# Fitting a minibinder to a response regulatory domain

How can a binder cover exposed hydrophobic side chains while satisfying the charges around them? This site on a response regulatory domain-containing protein poses that problem: aromatic rings lie among arginine-rich helices and an acidic loop. All structures and binding outcomes here are computed, and none has been measured.

Target: MSILLVEDEAPKRKNIRSLLEQMDLLGLVSEACSVGSAIRSLRSSSFDLILLDMSLPTFDIVAGESGGRAQGFGGVEVLRYMDRFKLPTAVIVVTAYPAFSQGDKEIDLTELGKNLEAQHPKIFRGIVFYNSMFSTWRDELKTKIEEVIIR

Starting 93-residue binder: MINKELLKNLPQEEKDSLVSLIYYGQDSYDSIDELLNDIVELYIEEDIDAEIFARLMAKIFKRFEKIVKNPKKIDKAYEVVNRAIEIFKERKQ

Predicted starting complex, target first:
């Protein structure tokens, strides 16, 4: 069992690491803090699970361009890489943002989840909304991780 | 051997996916040669010839140039697409 944690915000990363330590999984965790380093990790090793922040910095795809295709969140670029090279690694999205830009419009987590399920049905395993003011994300993430491990 | 429908029906997601690969691949691959080989491997088994591949690469570079603002990234992408075309031609011979 190997886990890649893709997260660039130090407080959030620390809290996710704390949960993974409680689950006795921290020794199985590699970390990446950017799209580029996540791709480098995926090229270097195989992983069973990715914990992916969607709000990673990304290049500006859509300055002055409108073609009906949403401007990507940085996490989308990791998913694009995985799809292109048919990586079978399970992905759980862990995000602190309740809304995302997609092209000229903003979508909520329900729509993002529907889009990710439709676009990546073999690897997408759900979204966990992270809010440091509450602990509910911990139980949700633990449950989703356990569902991947048991499978 | 010539599949012109690939070019006519090229989805924007396919273009953006290749732009992303070329953009991030410049920094996430150990060498440009590894990136070039991966790009060529995506298409070498398709029923297309080197001319169609070159036109595909031209479309990808045009999209890259339109949306990526970093001049150094653009210059490197130009090198990548042209060298990928050369490798593809050699492998199709």
């Amino acid at each position: 069992m190997s886990i890649l944690l893709v997260e660039d915000e130090a407080p959030k990363r620390k809290n996710i690491r704390s949960l993974l330590e409680q689950m006795d999984l921290l020794g199985l965790v590699s970390e990446a803090c950017s799209v580029g380093s996540a791709i480098r990790s995926l090229r270097s090793s195989s992983f069973d699970l990715i914990l992916l922040d969607m709000s990673l910095p990304t290049f500006d795809i859509v300055a002055g361009e409108s073609g009906g295709r949403a401007q990507g969140f940085g996490g989308v670029e990791v998913l694009r890489y995985m799809d292109r090279f048919k990586l079978p690694t399970a992905v759980i999205v862990v995000t602190a943002y309740p809304a995302f830009s997609q092209g000229d419009k903003e979508i909520d987590l329900t729509e993002l989840g529907k889009n990710l399920e439709a676009q990546h049905p073999k690897i997408f395993r759900g979204i966990v909304f992270y809010n440091s003011m509450f602990s509910t994300w911990r139980d949700e993430l633990k449950t989703k991780i356990e569902e991947v491990i048991i499978r | 051997m010539i599949n012109k429908e690939l070019l006519k029906n090229l989805p924007q997601e396919e273009k953006d996916s290749l732009v992303s690969l070329i953009y991030y691949g410049q920094d996430s691959y150990d060498s440009i040669d590894e990136l070039l080989n991966d790009i060529v491997e995506l298409y070498i088994e398709e029923d297309i010839d080197a001319e169609i591949f070159a036109r595909l690469m031209a479309k990808i570079f045009k999209r890259f140039e339109k949306i990526v603002k970093n001049p150094k990234k653009i210059d490197k992408a130009y090198e990548v697409v042209n060298r990928a075309i050369e490798i593809f031609k050699e492998r199709k011979q």

The binder lays helix 2 across the site, supported by helices 3 and 4. Each mutant is compared with the incumbent, the best design so far, and its substitutions carry forward only where stated. Residues belong to the binder unless marked as the target's.

## L10->V + S28->G

If L10->V + S28->G were the only difference, would binding stay the same?

Prediction: No, it falls sharply. S28 in helix 2 rests against target G36, I39 and R40. Glycine trades this packing for a backbone hydrogen bond to target R43, which loses its bond to Y29 and gains packing from E34. Loop position 10 makes no steady contact, and neither substitution is isolated.

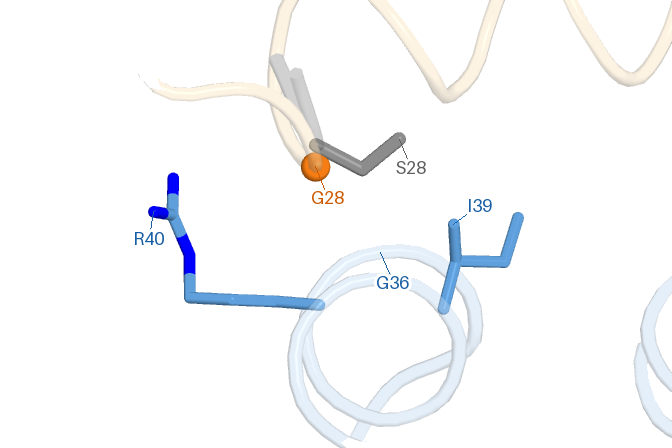
S28->G beside target G36, I39 and R40, with the old side chain gray, the new orange and the target blue. Dashes in these pictures mark polar contacts in a single prediction; the text counts only contacts that most of the models share.

## E45->D + I74->T

Does E45->D + I74->T make the binder stick better?

Prediction: No, binding is far worse, and no reliable complex emerges. Neither loop residue E45 nor I74 in helix 5 steadily touches the target beforehand, so contacts do not explain the loss.

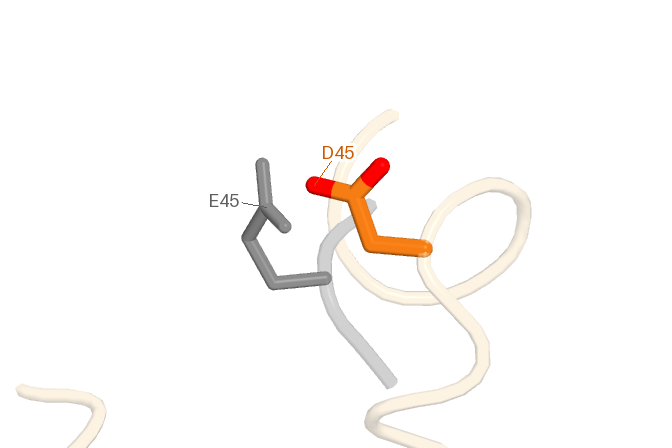
E45->D overlaid on the incumbent's pose, with no target residue nearby.

## S20->A + S28->G + K76->I

Is S20->A + S28->G + K76->I worth pursuing?

Prediction: No, it binds far worse, and its placement is uncertain. Helix 2 loses the S20 hydroxyl that bonds to target E77, along with the S28 side chain. K76 lies outside the interface in helix 5. Their effects cannot be separated.

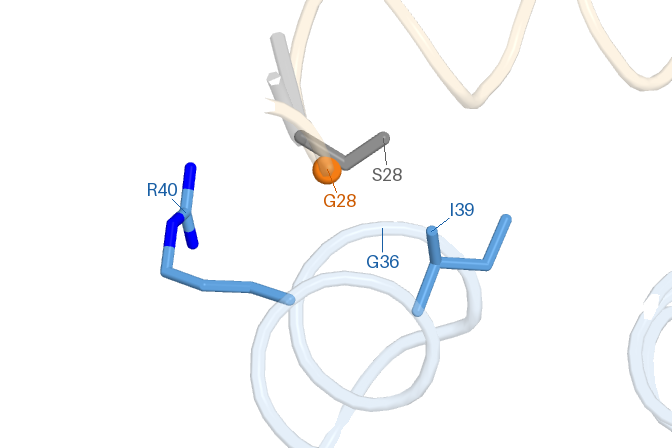
S28->G near target G36, I39 and R40.

## S17->N + K66->R

Would binding hold steady with S17->N + K66->R?

Prediction: No, it drops steeply, leaving no dependable pose. S17 in helix 2 hydrogen-bonds to target R84, and the larger asparagine may fit poorly. K66 in helix 4 has no steady contact here, though its replacement could also matter.

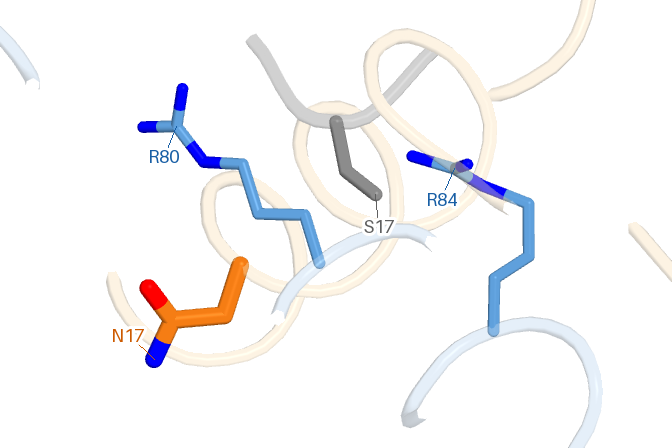
S17->N overlaid on the incumbent's pose near target R80 and R84.

## L18->F + L36->A

Does L18->F + L36->A tighten binding?

Prediction: Yes, binding improves, and this mutant becomes the incumbent. In helix 2, L18 only grazes target R84, whereas phenylalanine lies against it, plausibly because aromatic rings suit arginine's flat charged group. Position 36 in helix 3 makes no steady contact but may contribute indirectly. Elsewhere, S28 gains hydrogen bonds to target G36, R40 and R43, while Y29 and D38 lose polar links to that last arginine.

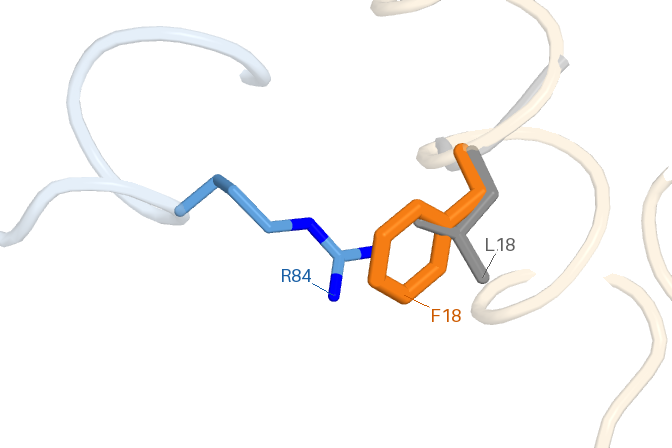
L18->F beside target R84.

## Q12->N + D16->Q + L42->K

Is Q12->N + D16->Q + L42->K worth taking further?

Prediction: No, it binds much worse and cannot be placed reliably. L42 in helix 3 nestles against target R84 and F85, where lysine may bring charge repulsion. The helix 2 substitutions could share responsibility: Q12 bonds to the backbone of target S66, and D16 brushes target G67 and R80.

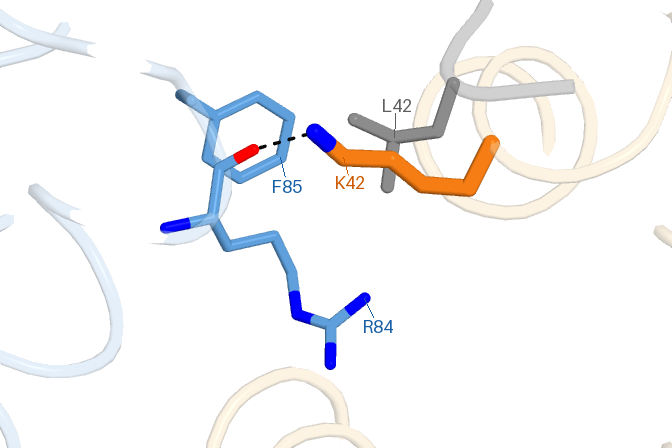
L42->K beside target R84 and F85.

## E34->D + K66->G

Would E34->D + K66->G leave binding unchanged?

Prediction: No, it decreases. E34 in helix 3 forms a salt bridge with target R43, and K66 now forms one with target E65. Both bridges disappear, probably because aspartate is too short and glycine has no side chain.

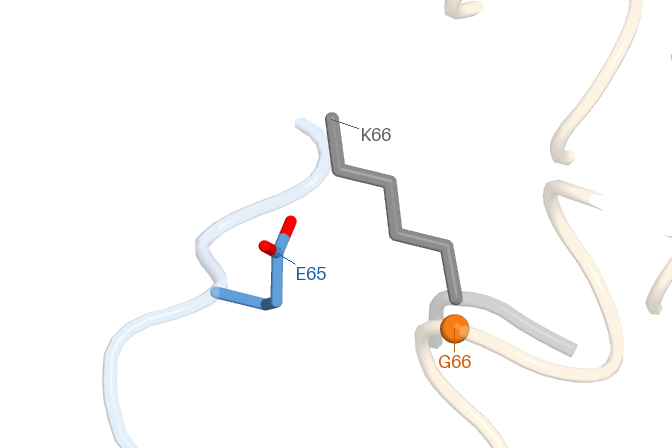
K66->G beside target E65.

## Y29->F + K66->E + K69->L

Does Y29->F + K66->E + K69->L improve the binder's grip?

Prediction: No, binding is far weaker, with no trustworthy pose. Glutamate at 66 may repel target E65. Two loop residues also change: Y29, which leans on target R43, and K69, which lies along target D60, I61 and V62.

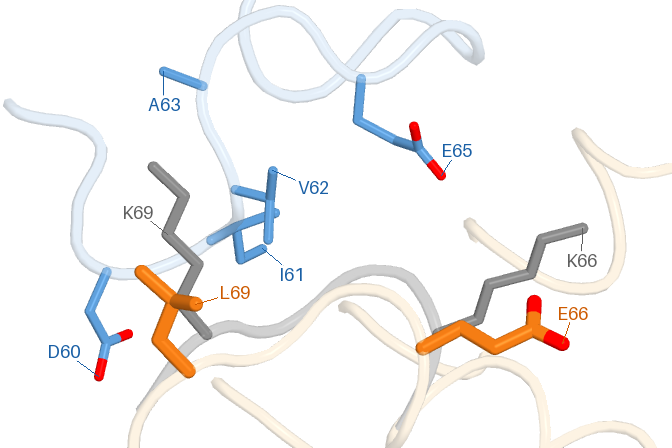
K66->E + K69->L near target D60, I61, V62 and E65.

## L6->A + S28->G

Does L6->A + S28->G merit pursuing?

Prediction: Yes, it binds better and becomes the incumbent. G28 sheds serine's packing but keeps the backbone bond to target R43. Y29 gains contact with target I39 and a hydrogen bond to target Y81, while R63 bonds to the backbone of target E65. Position 6 in helix 1 makes no steady contact. Given the earlier losses with S28->G, accompanying residues seem to matter.

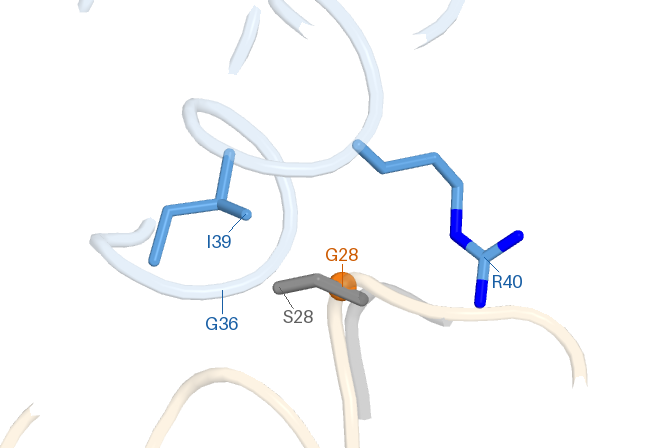
S28->G beside target G36, I39 and R40.

## E45->D + Y78->F

With only E45->D + Y78->F, would binding remain the same?

Prediction: Yes, roughly, so the incumbent stays. Neither loop position 45 nor position 78 in helix 5 steadily engages the target, before or after.

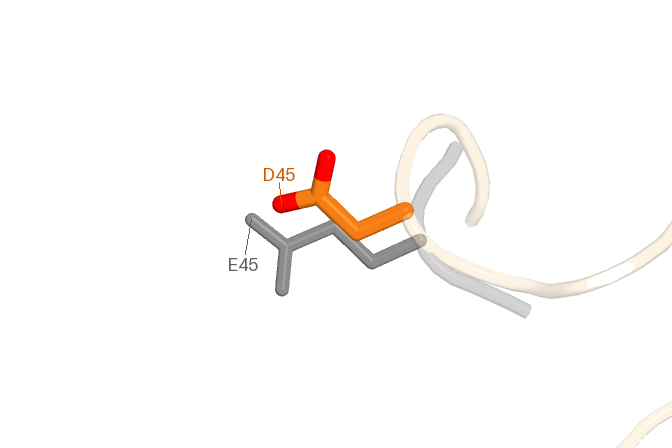
E45->D, with no target residue nearby.

## N3->S + S20->A + K62->L

Does N3->S + S20->A + K62->L strengthen binding?

Prediction: No, binding weakens. Alanine replaces the hydrogen bond to target E77 with simple packing, and G28 loses its bond to target R43. Loop position 3 and helix 4 position 62 lack steady contacts but could act indirectly.

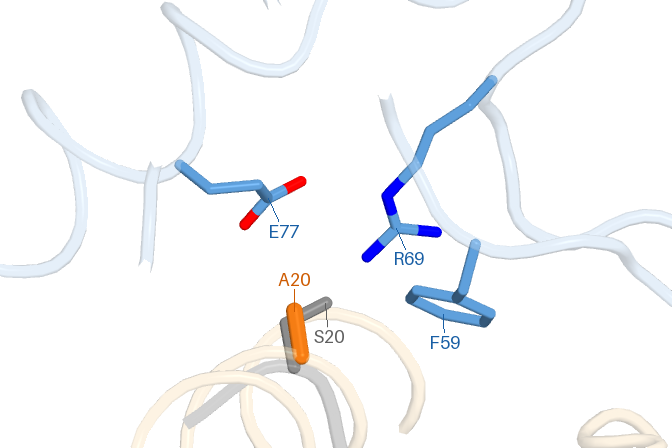
S20->A near target F59, R69 and E77.

## Y29->L + R63->Y + K66->Q

Is Y29->L + R63->Y + K66->Q worth keeping?

Prediction: No, it binds far worse, and the pose is unresolved. Leucine cannot reproduce Y29's hydrogen bond to target Y81, and helix 4 loses both positive charges paired with target E65. Either loss could contribute.

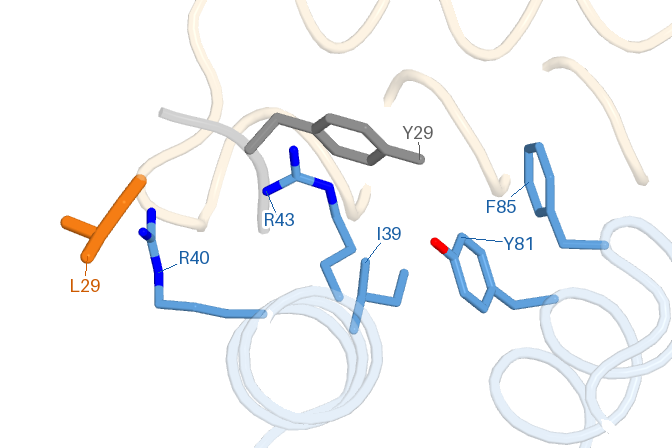
Y29->L overlaid on the incumbent's pose near target I39, R40, R43 and Y81.

## S20->A + E45->D + L56->Y

Would binding be the same after S20->A + E45->D + L56->Y?

Prediction: No, it increases, making this the incumbent. A20 again exchanges a hydrogen bond for packing against target E77, and K69 regains contact with target I61. Position 45 and helix 4 position 56 make no steady contact. Because S20->A also appears in weaker mutants, its packing alone does not explain the gain.

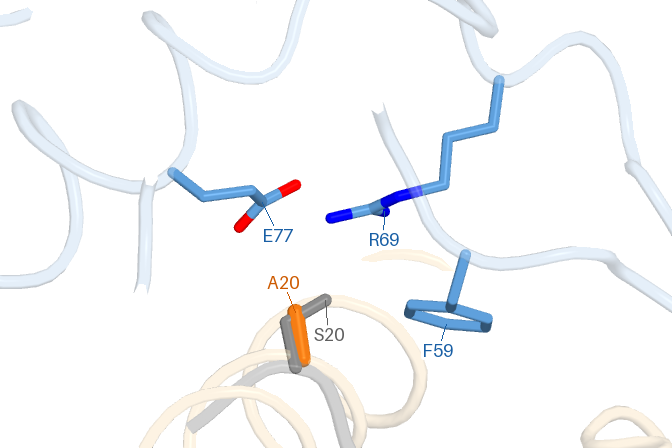
S20->A beside target F59, R69 and E77.

## R63->S + K66->R

Does R63->S + K66->R help the binder stick?

Prediction: No, binding worsens. Serine loses R63's salt bridge and hydrogen bond to target E65, and K69 slips off target D60. R66 forms its own bridge to target E65, apparently without compensating.

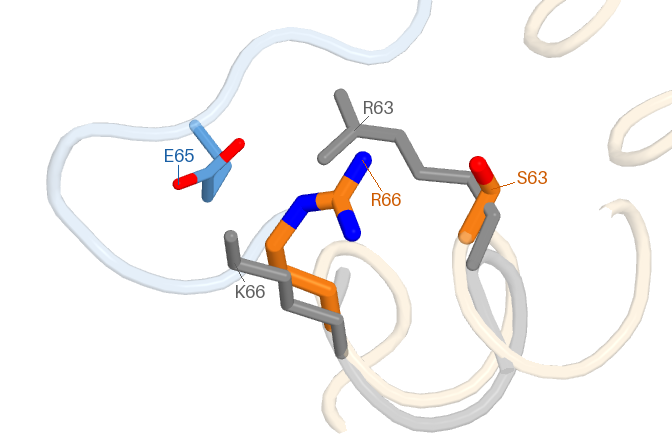
R63->S + K66->R beside target E65.

## S17->K + Y24->F

Is S17->K + Y24->F worth following up?

Prediction: No, it binds far worse. Position 17 loses its hydrogen bond to target R84 and puts a positive charge beside target R80, probably causing repulsion. In the same helix, F24 keeps tyrosine's packing against target V35, F59 and E77 but cannot bond to the backbone of target F59. Both substitutions may cost affinity.

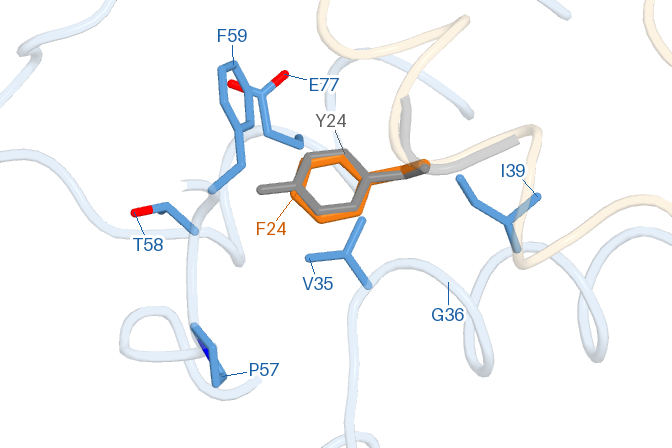
Y24->F among target V35, T58, F59 and E77.

## Y23->K + Y24->F

Would Y23->K + Y24->F leave binding where it is?

Prediction: No, it falls greatly, with no convincing placement. Both helix 2 tyrosines touch target F59, so removing one ring and the other's hydroxyl plausibly loosens that patch.

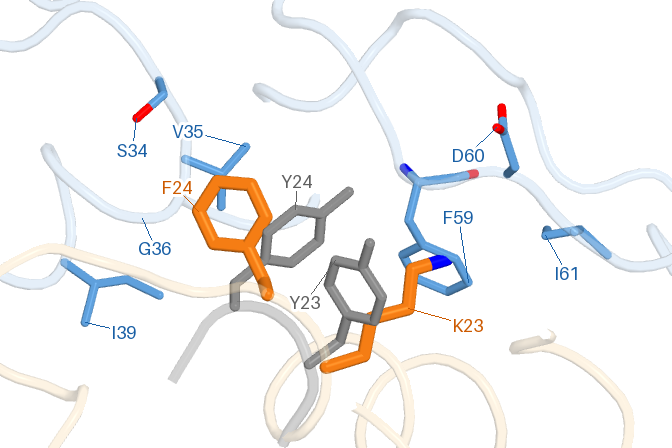
Y23->K + Y24->F overlaid on the incumbent's pose near target V35, I39, F59 and I61.

## D27->E + D38->W + I67->M

Does D27->E + D38->W + I67->M give a firmer hold?

Prediction: No, binding is much worse, and the geometry is uncertain. D27 in helix 2 bonds through its backbone to target R40, D38 in helix 3 meets target F85, and I67 in helix 4 touches target F59, V62 and E65. Bulky tryptophan or flexible methionine may spoil the fit, but no substitution is isolated.

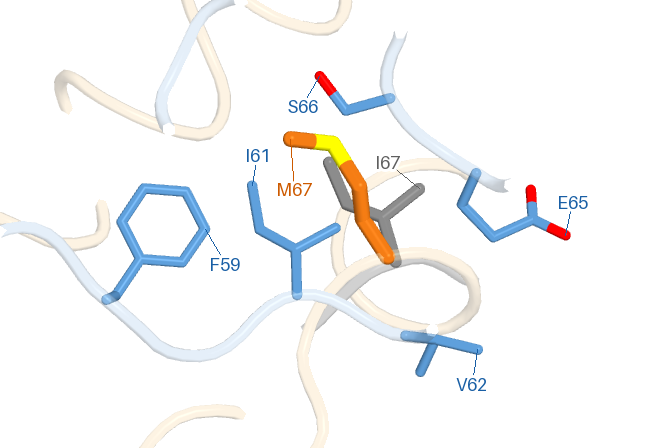
I67->M near target F59, I61, V62 and E65.

## What this target wants

The best design carries L6->A + L18->F + S20->A + S28->G + L36->A + E45->D + L56->Y and is predicted to bind far better than the start.

Final binder: MINKEALKNLPQEEKDSFVALIYYGQDGYDSIDELANDIVELYIDEDIDAEIFARYMAKIFKRFEKIVKNPKKIDKAYEVVNRAIEIFKERKQ

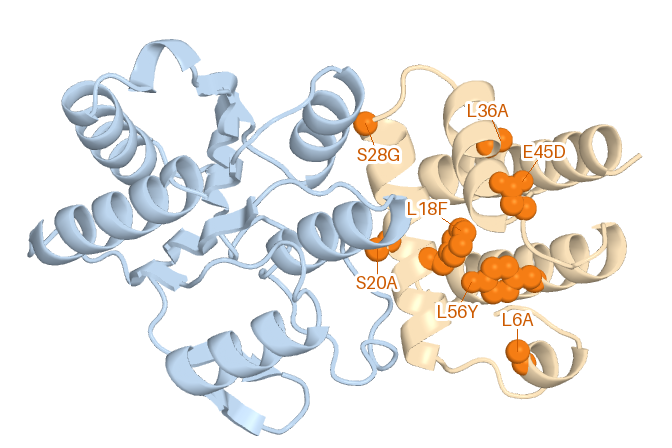
The final complex, with the target pale blue, the binder pale orange and substituted side chains as orange spheres.

The predictions favor covering two hydrophobic patches. Aromatic Y23 and Y24 join branched I67 and V68 around target F59, while L21 and L42 cover target R84 and F85. Tyrosine suits positions 24 and 29, adding hydrogen bonds to the target's F59 backbone and Y81, respectively.

Around these patches, they favor complementary polar groups: small S17 for target R84, acidic D30 and E34 for target R40 and R43, and basic R63, K66 and K69 along the target's acidic loop. F18, A20 and G28 are favored within particular combinations, without individual credit.

The predictions argue against placing like charges together, shortening salt-bridging side chains, removing the tyrosines' rings or hydroxyls, and adding bulk beside target F85, though each warning rests on mutants with several substitutions.